A histidine lies in a surface loop of the PTS sugar transporter subunit IIA from Streptococcus pneumoniae, with a proline on either side. Those loop residues and the neighboring helices formed the site for an 80-residue minibinder. Every structure and binding outcome here is a computational prediction, and none comes from an experiment.

The target sequence: MQVSSYVQSSKINKFENNVFRQYFSKENFLICTESDKVNLLEKMVEGLSVGESNEFEQSLLYGIKQREELSSVVFSEKIAVPHPIQPFGTEGKVSVAICKDSLLWDNQSSHVQLVFLLSPSIYGNEGLATVTKKIVSLTENDELQNQLISCNNFEDFINIFEKIK

The starting binder: NKMHKRVKKAASDLESSFEKNKSLISPKLKDAIYFILMAAMLVLLGDVENPTEKQKDLYDMAEKLAKKAMRELKREVAAS

In silico complex, binder last:
């Protein structure tokens, strides 16, 4: 096998296998110690703001609030998917929080243990659409939810998440 | 609920046509469609039996965006 052929094949496979994975990062993954939803969202949005405008944090937080005023973003007893009513980022990104002890999300809702904060952009949303499809599948699979909640680091989380169909 | 069914149909039709034709449309339209499909999936996931007026607005917005994107897709495909 020629080295150049191997390198080219490896690059193509890595790109295809990681289209959505570039939306996640260790820096935007946390084990939640917050007892307050607003504090958690502020922390998650702050992490997503790297490389964005000065207005990004306020705009994204407001967009998330606007979206929640229309309908709940709690999609199972364990999962919340905060996202804005419209895109604000220059790159699509995801922030993940695992709340081992559950976090009260709203007054009448279940306590959640997985929070996927989606920050869409006007460009490059293909991977974010893939992430959303995986989240939909996840809401229907209690075993996978429990496996993700049991993760203690990003590498374990992303390895399980990327295999969700 | 009837509005959920309309969003589901509009999004499904858009997704099917998009997957068949995405090599024929502009990068800008592709990115818009990915966002619209993402938003529609989340609206559908949050289905409620008796939606409030605000929830009805969310369904209506998702349906209208999906149908608008479908019209733009058909226009670009016809021009390709």
């Amino acid at each position: 096998m020629q080295v150049s052929s191997y390198v080219q094949s490896s690059k193509i496979n890595k790109f295809e296998n990681n289209v959505f994975r570039q939306y996640f990062s260790k820096e935007n993954f946390l084990i939640c110690t917050e007892s307050d939803k607003v504090n958690l969202l502020e922390k998650m949005v702050e992490g997503l703001s790297v490389g964005e405008s000065n207005e990004f944090e306020q705009s994204l937080l407001y967009g998330i609030k606007q979206r929640e005023e229309l309908s709940s973003v709690v999609f199972s007893e364990k999962i919340a998917v905060p996202h804005p009513i419209q895109p604000f980022g220059t790159e699509g990104k995801v922030s993940v929080a695992i709340c081992k002890d559950s976090l009260l999300w709203d007054n009448q809702s279940s306590h959640v243990q997985l929070v996927f904060l989606l920050s869409p952009s006007i460009y490059g949303n293909e991977g974010l659409a893939t992430v959303t499809k995986k989240i939909v599948s996840l809401t229907e699979n209690d075993e996978l939810q429990n496996q993700l909640i049991s993760c203690n680091n990003f590498e374990d989380f992303i390895n399980i998440f990327e295999k969700i169909k | 609920n009837k509005m959920h069914k309309r969003v589901k149909k509009a999004a499904s039709d858009l997704e099917s046509s998009f997957e068949k034709n995405k090599s024929l449309i502009s990068p800008k339209l592709k990115d818009a469609i990915y966002f619209i499909l993402m938003a529609a999936m989340l609206v559908l996931l949050g289905d409620v039996e008796n939606p409030t007026e605000k929830q009805k607005d969310l369904y209506d917005m998702a349906e209208k965006l999906a149908k608008k994107a479908m019209r733009e897709l058909k226009r670009e495909v016809a021009a390709s």

Below, residues numbered 67 and up belong to the target, and lower numbers to the binder. The binder's second helix lay across the site, with Leu42 against that histidine, His83. Its third helix touched Leu70 and Ser71, and its first supplied a salt bridge from Glu15 to Lys133. Each variant was built on the working design, the best so far, and compared with it.

The first swap was Tyr34Arg, in the second helix, where the tyrosine rested against Asn125, Glu126 and Ala129. Predicted binding deteriorated sharply, and no reliable binding arrangement emerged. Arginine might seem a natural partner for Glu126, but a flexible, charged chain probably could not replace the ring's broad surface.

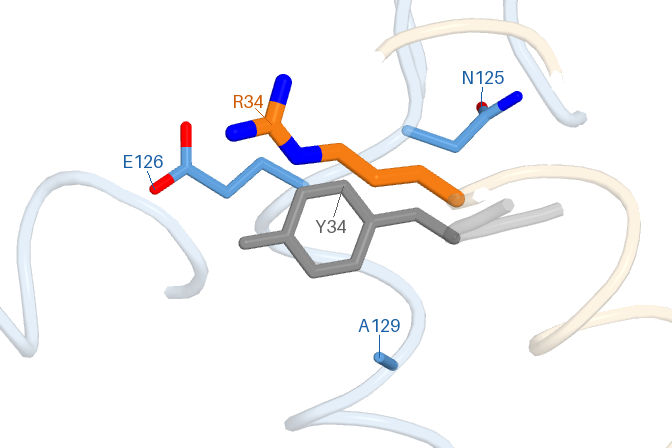
Tyr34Arg beside Asn125, Glu126 and Ala129, with the old side chain gray, the new one orange and target residues blue. In every panel, a dashed line is a polar contact in that particular model; only those that persist from model to model count as bonds in the text.

Met38Tyr came with Leu58Gln. The methionine touched Pro120, Leu128 and Thr132, while the third-helix leucine touched Leu70. In this binder, the pair reduced predicted binding. Tyr38 added Ala129 and Gln58 hydrogen-bonded to Ser71, but position 58 left Leu70, Leu42 lost Phe75, and Asp31 lost its bond to the Gly124 backbone. Either swap could have unsettled the fit.

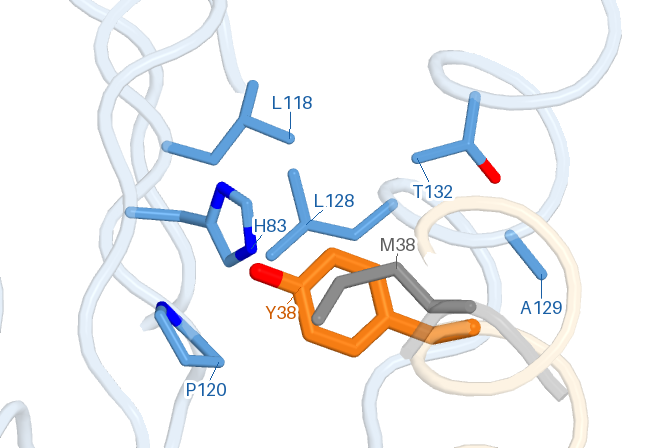
Met38Tyr among His83, Leu118, Pro120, Leu128, Ala129 and Thr132.

Gln55Tyr replaced a third-helix glutamine that leaned on Ser71. The modelled interface came out weaker than the working design's. The ring reached both Leu70 and Ser71, yet across the site Asp31 let go of Tyr123 and Gly124, and Phe35 of Pro120. Extra bulk at one edge may have tilted the binder, at a cost that new contacts elsewhere did not repay.

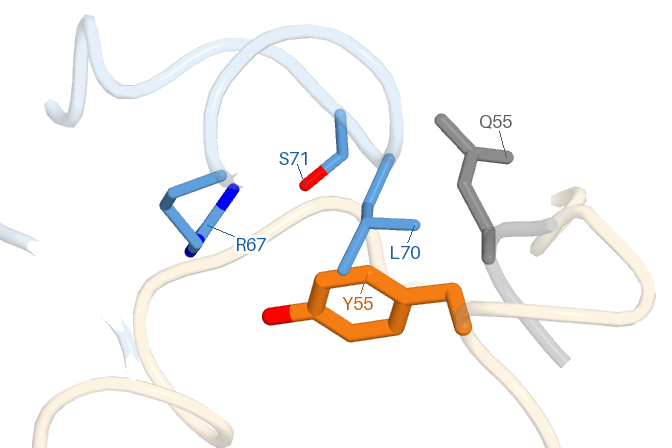
Gln55Tyr near Arg67, Leu70 and Ser71.

Tyr34Ser put a small side chain in place of the ring covering Asn125, Glu126 and Ala129. This variant was predicted to bind far more loosely, with no dependable placement on the target. Serine keeps a hydroxyl but presumably lacks the tyrosine's reach and surface.

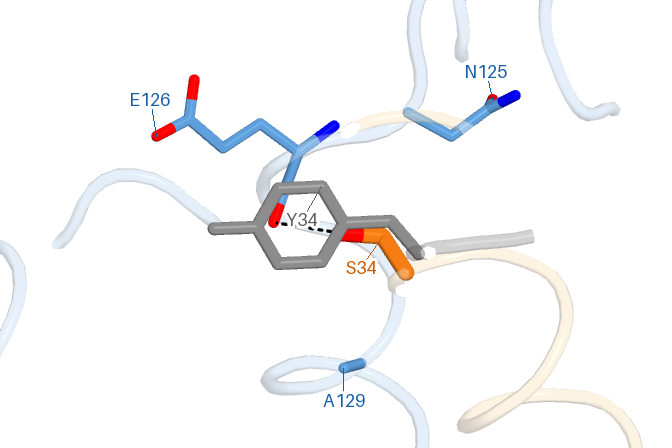
Tyr34Ser beside Asn125, Glu126 and Ala129.

Ser12Asp and Phe35His were tried together. The first-helix serine had no lasting target contact, and the phenylalanine sat against Pro87 and Pro120. Computed binding improved, and this became the working design. His35 kept both prolines and added Gln86, while Asp31 gained a hydrogen bond to the Asn125 backbone. A smaller, polar ring may suit these loops, though Asp12, also away from the target, could have helped indirectly.

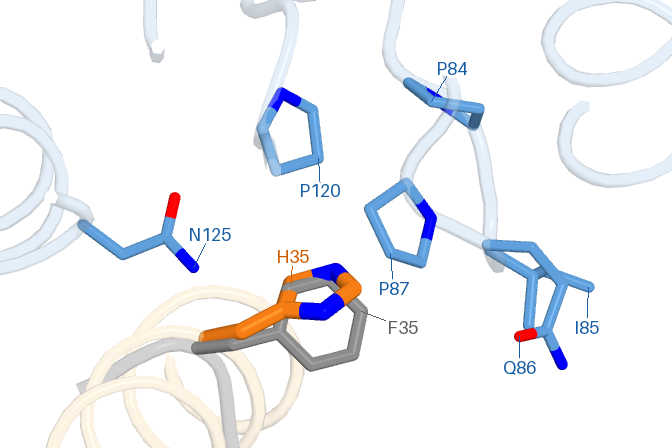
Phe35His near Ile85, Gln86, Pro87, Pro120 and Asn125.

Met41Ile and Leu42Ile changed neighbors in the second helix. Met41 touched Ala129, Thr132 and Lys133, and Leu42 met Phe75, Val81, His83 and Thr132. The swaps greatly reduced expected binding and left no credible complex. Isoleucine is just as oily, but it branches close to the backbone, which may have spoiled the fit at either position.

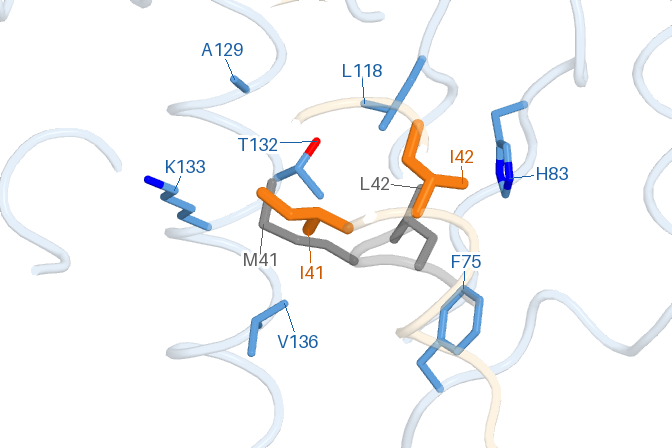
Met41Ile and Leu42Ile near Phe75, His83, Ala129, Thr132 and Lys133.

Gly46Arg added a side chain in the loop after the second helix, where glycine only grazed Phe75. The predicted interface was better, and the swap was kept. Arginine lay against Ser72 and hydrogen-bonded to its side chain and to the backbones of Ser72 and Val74. Exposed backbone oxygens are good partners for arginine's hydrogen-bond donors, which likely explains the gain.

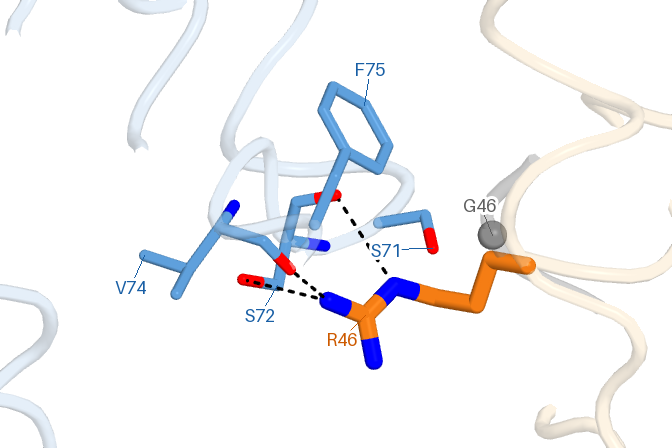
Gly46Arg beside Ser71, Ser72, Val74 and Phe75.

Arg46Phe then exchanged that arginine, bonded to Ser72 and Val74, for an aromatic ring. The variant was modelled as a much looser binder, without a convincing position on the target. Although Phe75 was nearby, phenylalanine offers no side-chain hydrogen bonds, and its rigid bulk may have crowded the target's loop.

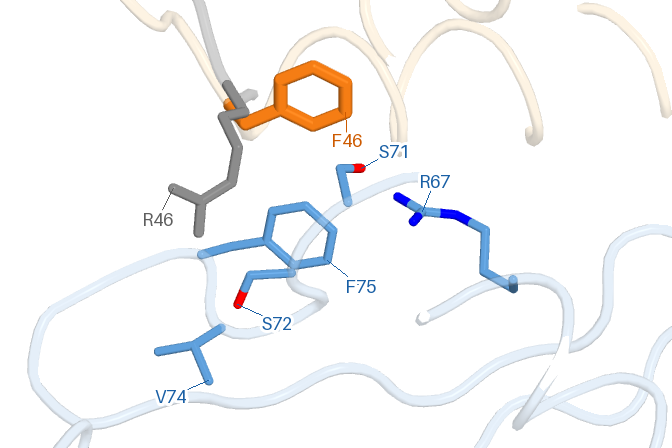
Arg46Phe near Arg67, Ser72, Val74 and Phe75.

Gln55His was paired with Leu58Glu. In the working design, Gln55 hydrogen-bonded to Ser71 and, backbone to backbone, to Leu70, while Leu58 rested on Arg67 and Leu70. Predicted binding fell steeply, and the binder's placement became uncertain. Glutamate may have been poor company for the oily Leu70, even with Arg67 close by, or histidine may have missed glutamine's bonding geometry.

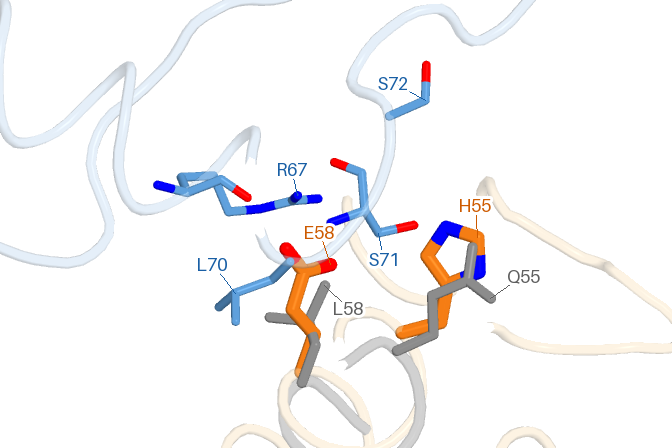
Gln55His and Leu58Glu, overlaid on the earlier design's pose, near Arg67, Leu70 and Ser71.

Lys54Ile altered a third-helix lysine that lay against Leu70. Here the swap cut computed binding severely, leaving no trustworthy arrangement. An oily side chain beside a leucine sounds reasonable, and the contacts do not explain the loss. Lysine's length or charge may have mattered.

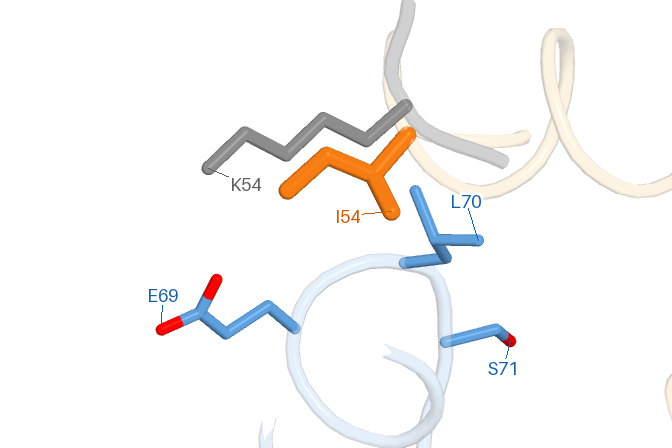
Lys54Ile, overlaid on the earlier design's pose, near Glu69, Leu70 and Ser71.

Gln55Lys replaced the glutamine bonded to Leu70 and Ser71. Its interface was predicted to be far worse, with no clear way to dock. Glutamine's neutral amide can both donate and accept hydrogen bonds, and it may fit beside Ser71 in a way that neither a charged amine nor a ring can copy.

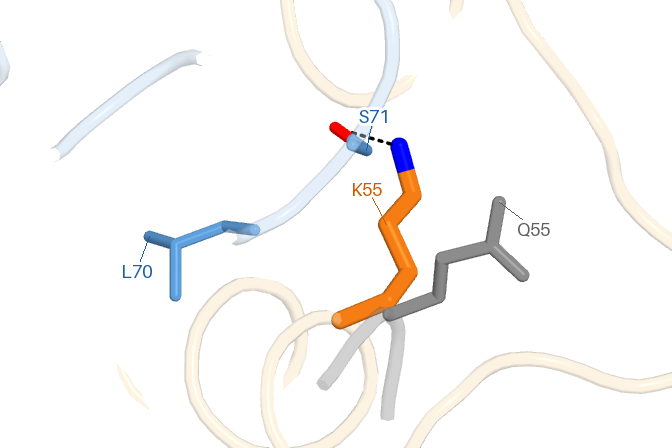
Gln55Lys beside Leu70 and Ser71.

Met41Arg came with Leu58Phe. The methionine touched Thr132 and Lys133, and the leucine touched Arg67 and Leu70. This pair was expected to hold the target much more loosely, and gave no reliable complex. Arginine would bring positive charge near Lys133, and phenylalanine would need more room, but their effects could not be separated.

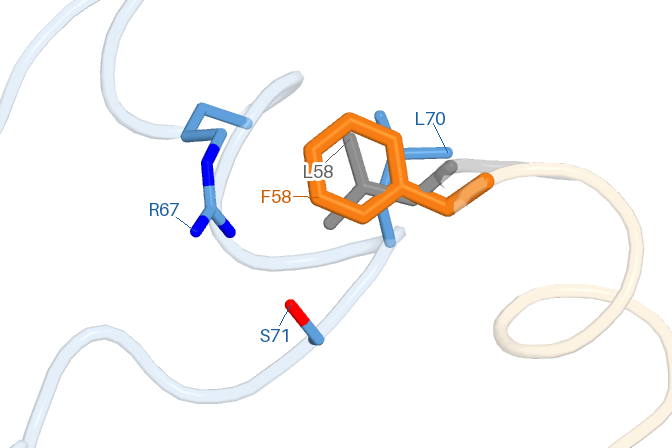
Leu58Phe near Arg67, Leu70 and Ser71.

Arg46Asp reversed the charge on the residue bonded to Ser72 and Val74, while Asp60Glu lengthened a third-helix residue with no persistent target contact. Modelled binding deteriorated badly, and no settled arrangement appeared. Aspartate cannot donate hydrogen bonds to backbone oxygens and may repel them, making it the likelier cause, though it was not tested alone.

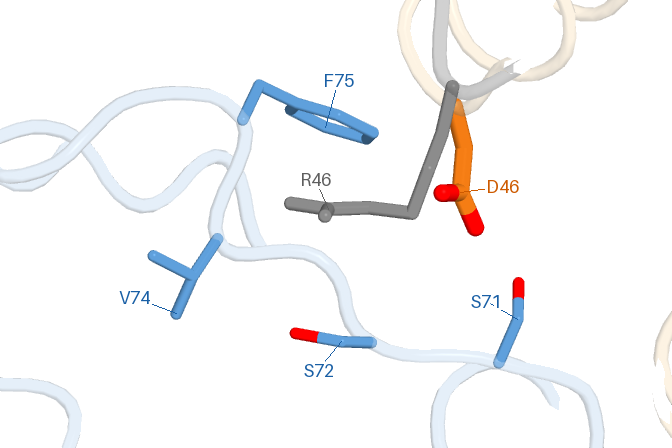
Arg46Asp beside Ser71, Ser72, Val74 and Phe75.

Tyr34Phe removed the hydroxyl from the ring over Asn125, Glu126 and Ala129, and Lys54Leu replaced the lysine on Leu70. Together they greatly reduced predicted binding, with no well-defined complex. Position 54 had already fared badly with an oily replacement, so this result does not show that the tyrosine's hydroxyl was essential.

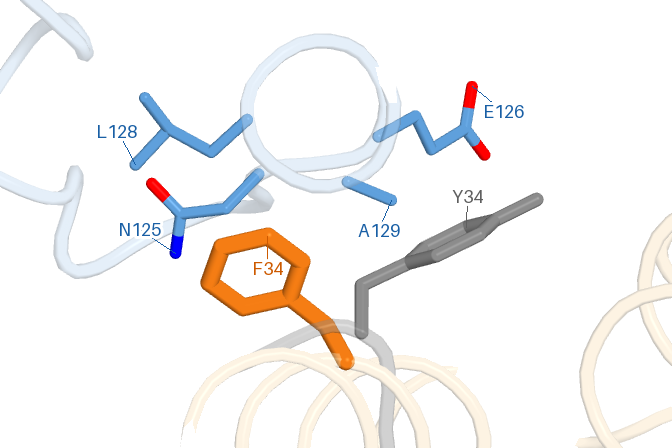
Tyr34Phe near Asn125, Glu126, Leu128 and Ala129.

Ala39Gln extended a second-helix residue that had made no consistent contact with the target. The computed interface was stronger, and the swap joined the working design. Glutamine hydrogen-bonded to the backbones of Pro84 and Ile85. Asp31 also engaged Gly124 and Asn125 more fully, although His35 lost Gln86. The longer side chain apparently bridged a gap to backbone groups that alanine could not reach.

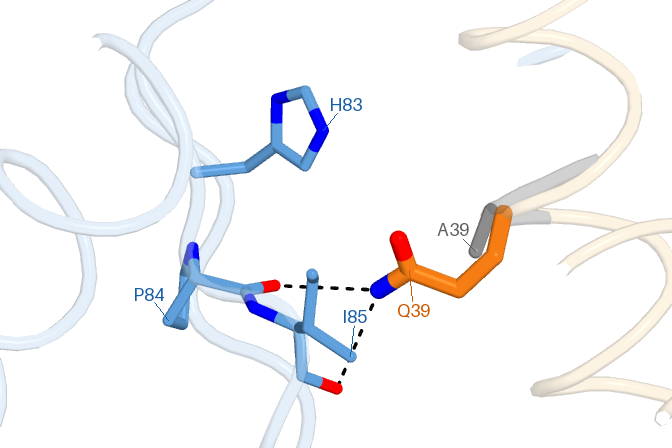
Ala39Gln beside His83, Pro84 and Ile85.

Tyr34Leu was combined with Leu45Trp. The tyrosine still covered Asn125, Glu126 and Ala129, now hydrogen-bonding to Glu126, and Leu45, late in the second helix, touched Phe75 and Val136. The variant was predicted to bind far less tightly. Trp45 added Ile135 and Thr139, but Leu34 kept only Glu126. The binder shifted, losing the Glu15 salt bridge and Asp31's bonds to Asn125. Shrinking one side chain while enlarging another may have rocked the helix out of place.

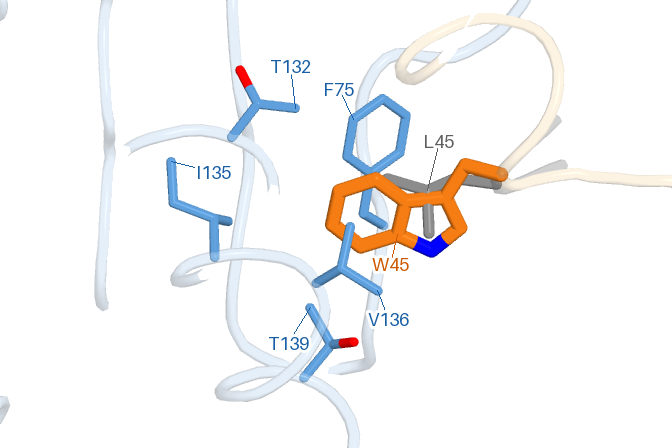
Leu45Trp among Phe75, Thr132, Ile135, Val136 and Thr139.

Leu45Ile reshaped the same leucine on Phe75 and Val136. Predicted binding held roughly steady, and the working design kept leucine. Isoleucine touched the same partners, while Leu42 traded Val81 for Leu118 and Gln39 settled against Ile85. This spot seemed to accept either shape of medium-sized oily side chain.

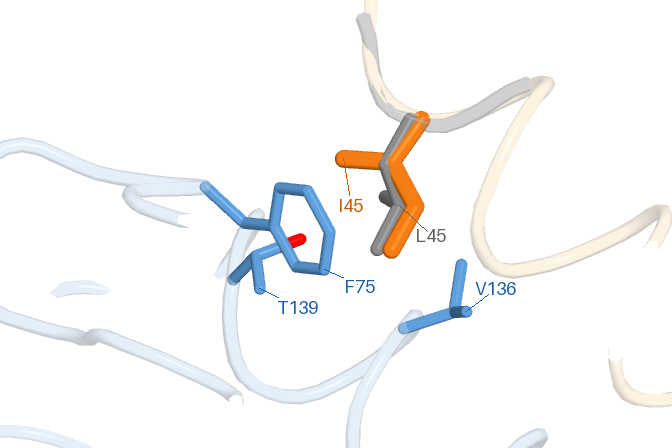
Leu45Ile near Phe75, Val136 and Thr139.

The best design overall carried Ser12Asp, Phe35His, Ala39Gln and Gly46Arg. It was predicted to bind far better than the starting binder, with a confidently modelled interface.

Its sequence: NKMHKRVKKAADDLESSFEKNKSLISPKLKDAIYHILMQAMLVLLRDVENPTEKQKDLYDMAEKLAKKAMRELKREVAAS

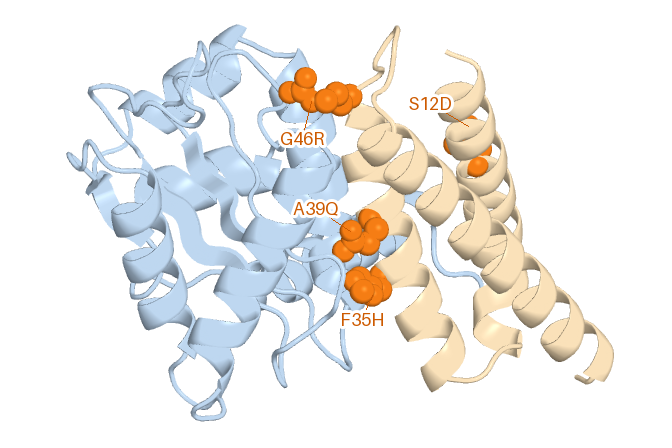
The final complex, with the target pale blue, the binder pale orange and side chains that differ from the start as orange spheres.

The predictions favor a binder with an oily center and well-placed hydrogen bonds around it. In the center, Met38, Met41, Leu42 and Leu45 covered the target's Phe75, His83, Leu128, Thr132 and Val136. Position 45 tolerated isoleucine, while variants that put rings, charge or extra branching into this group did worse, always with a second swap present. Tyrosine was preferred at 34, over Asn125, Glu126 and Ala129.

The clearest predicted gains came from reaching the target's exposed loop backbone: glutamine at 39 for Pro84 and Ile85, and arginine at 46 for the stretch from Ser72 to Val74. His35 fitted by Pro87 and Pro120, though its benefit was never separated from Asp12's. Asp31 on Gly124 and Asn125, and Glu15 on Lys133, completed that side of the interface. Around Leu70 and Ser71, the models favor keeping Lys54, Gln55 and Leu58. They argue against replacing Tyr34, putting a ring or an acid at 46, making 54 oily, or accepting a local contact that costs others across the site.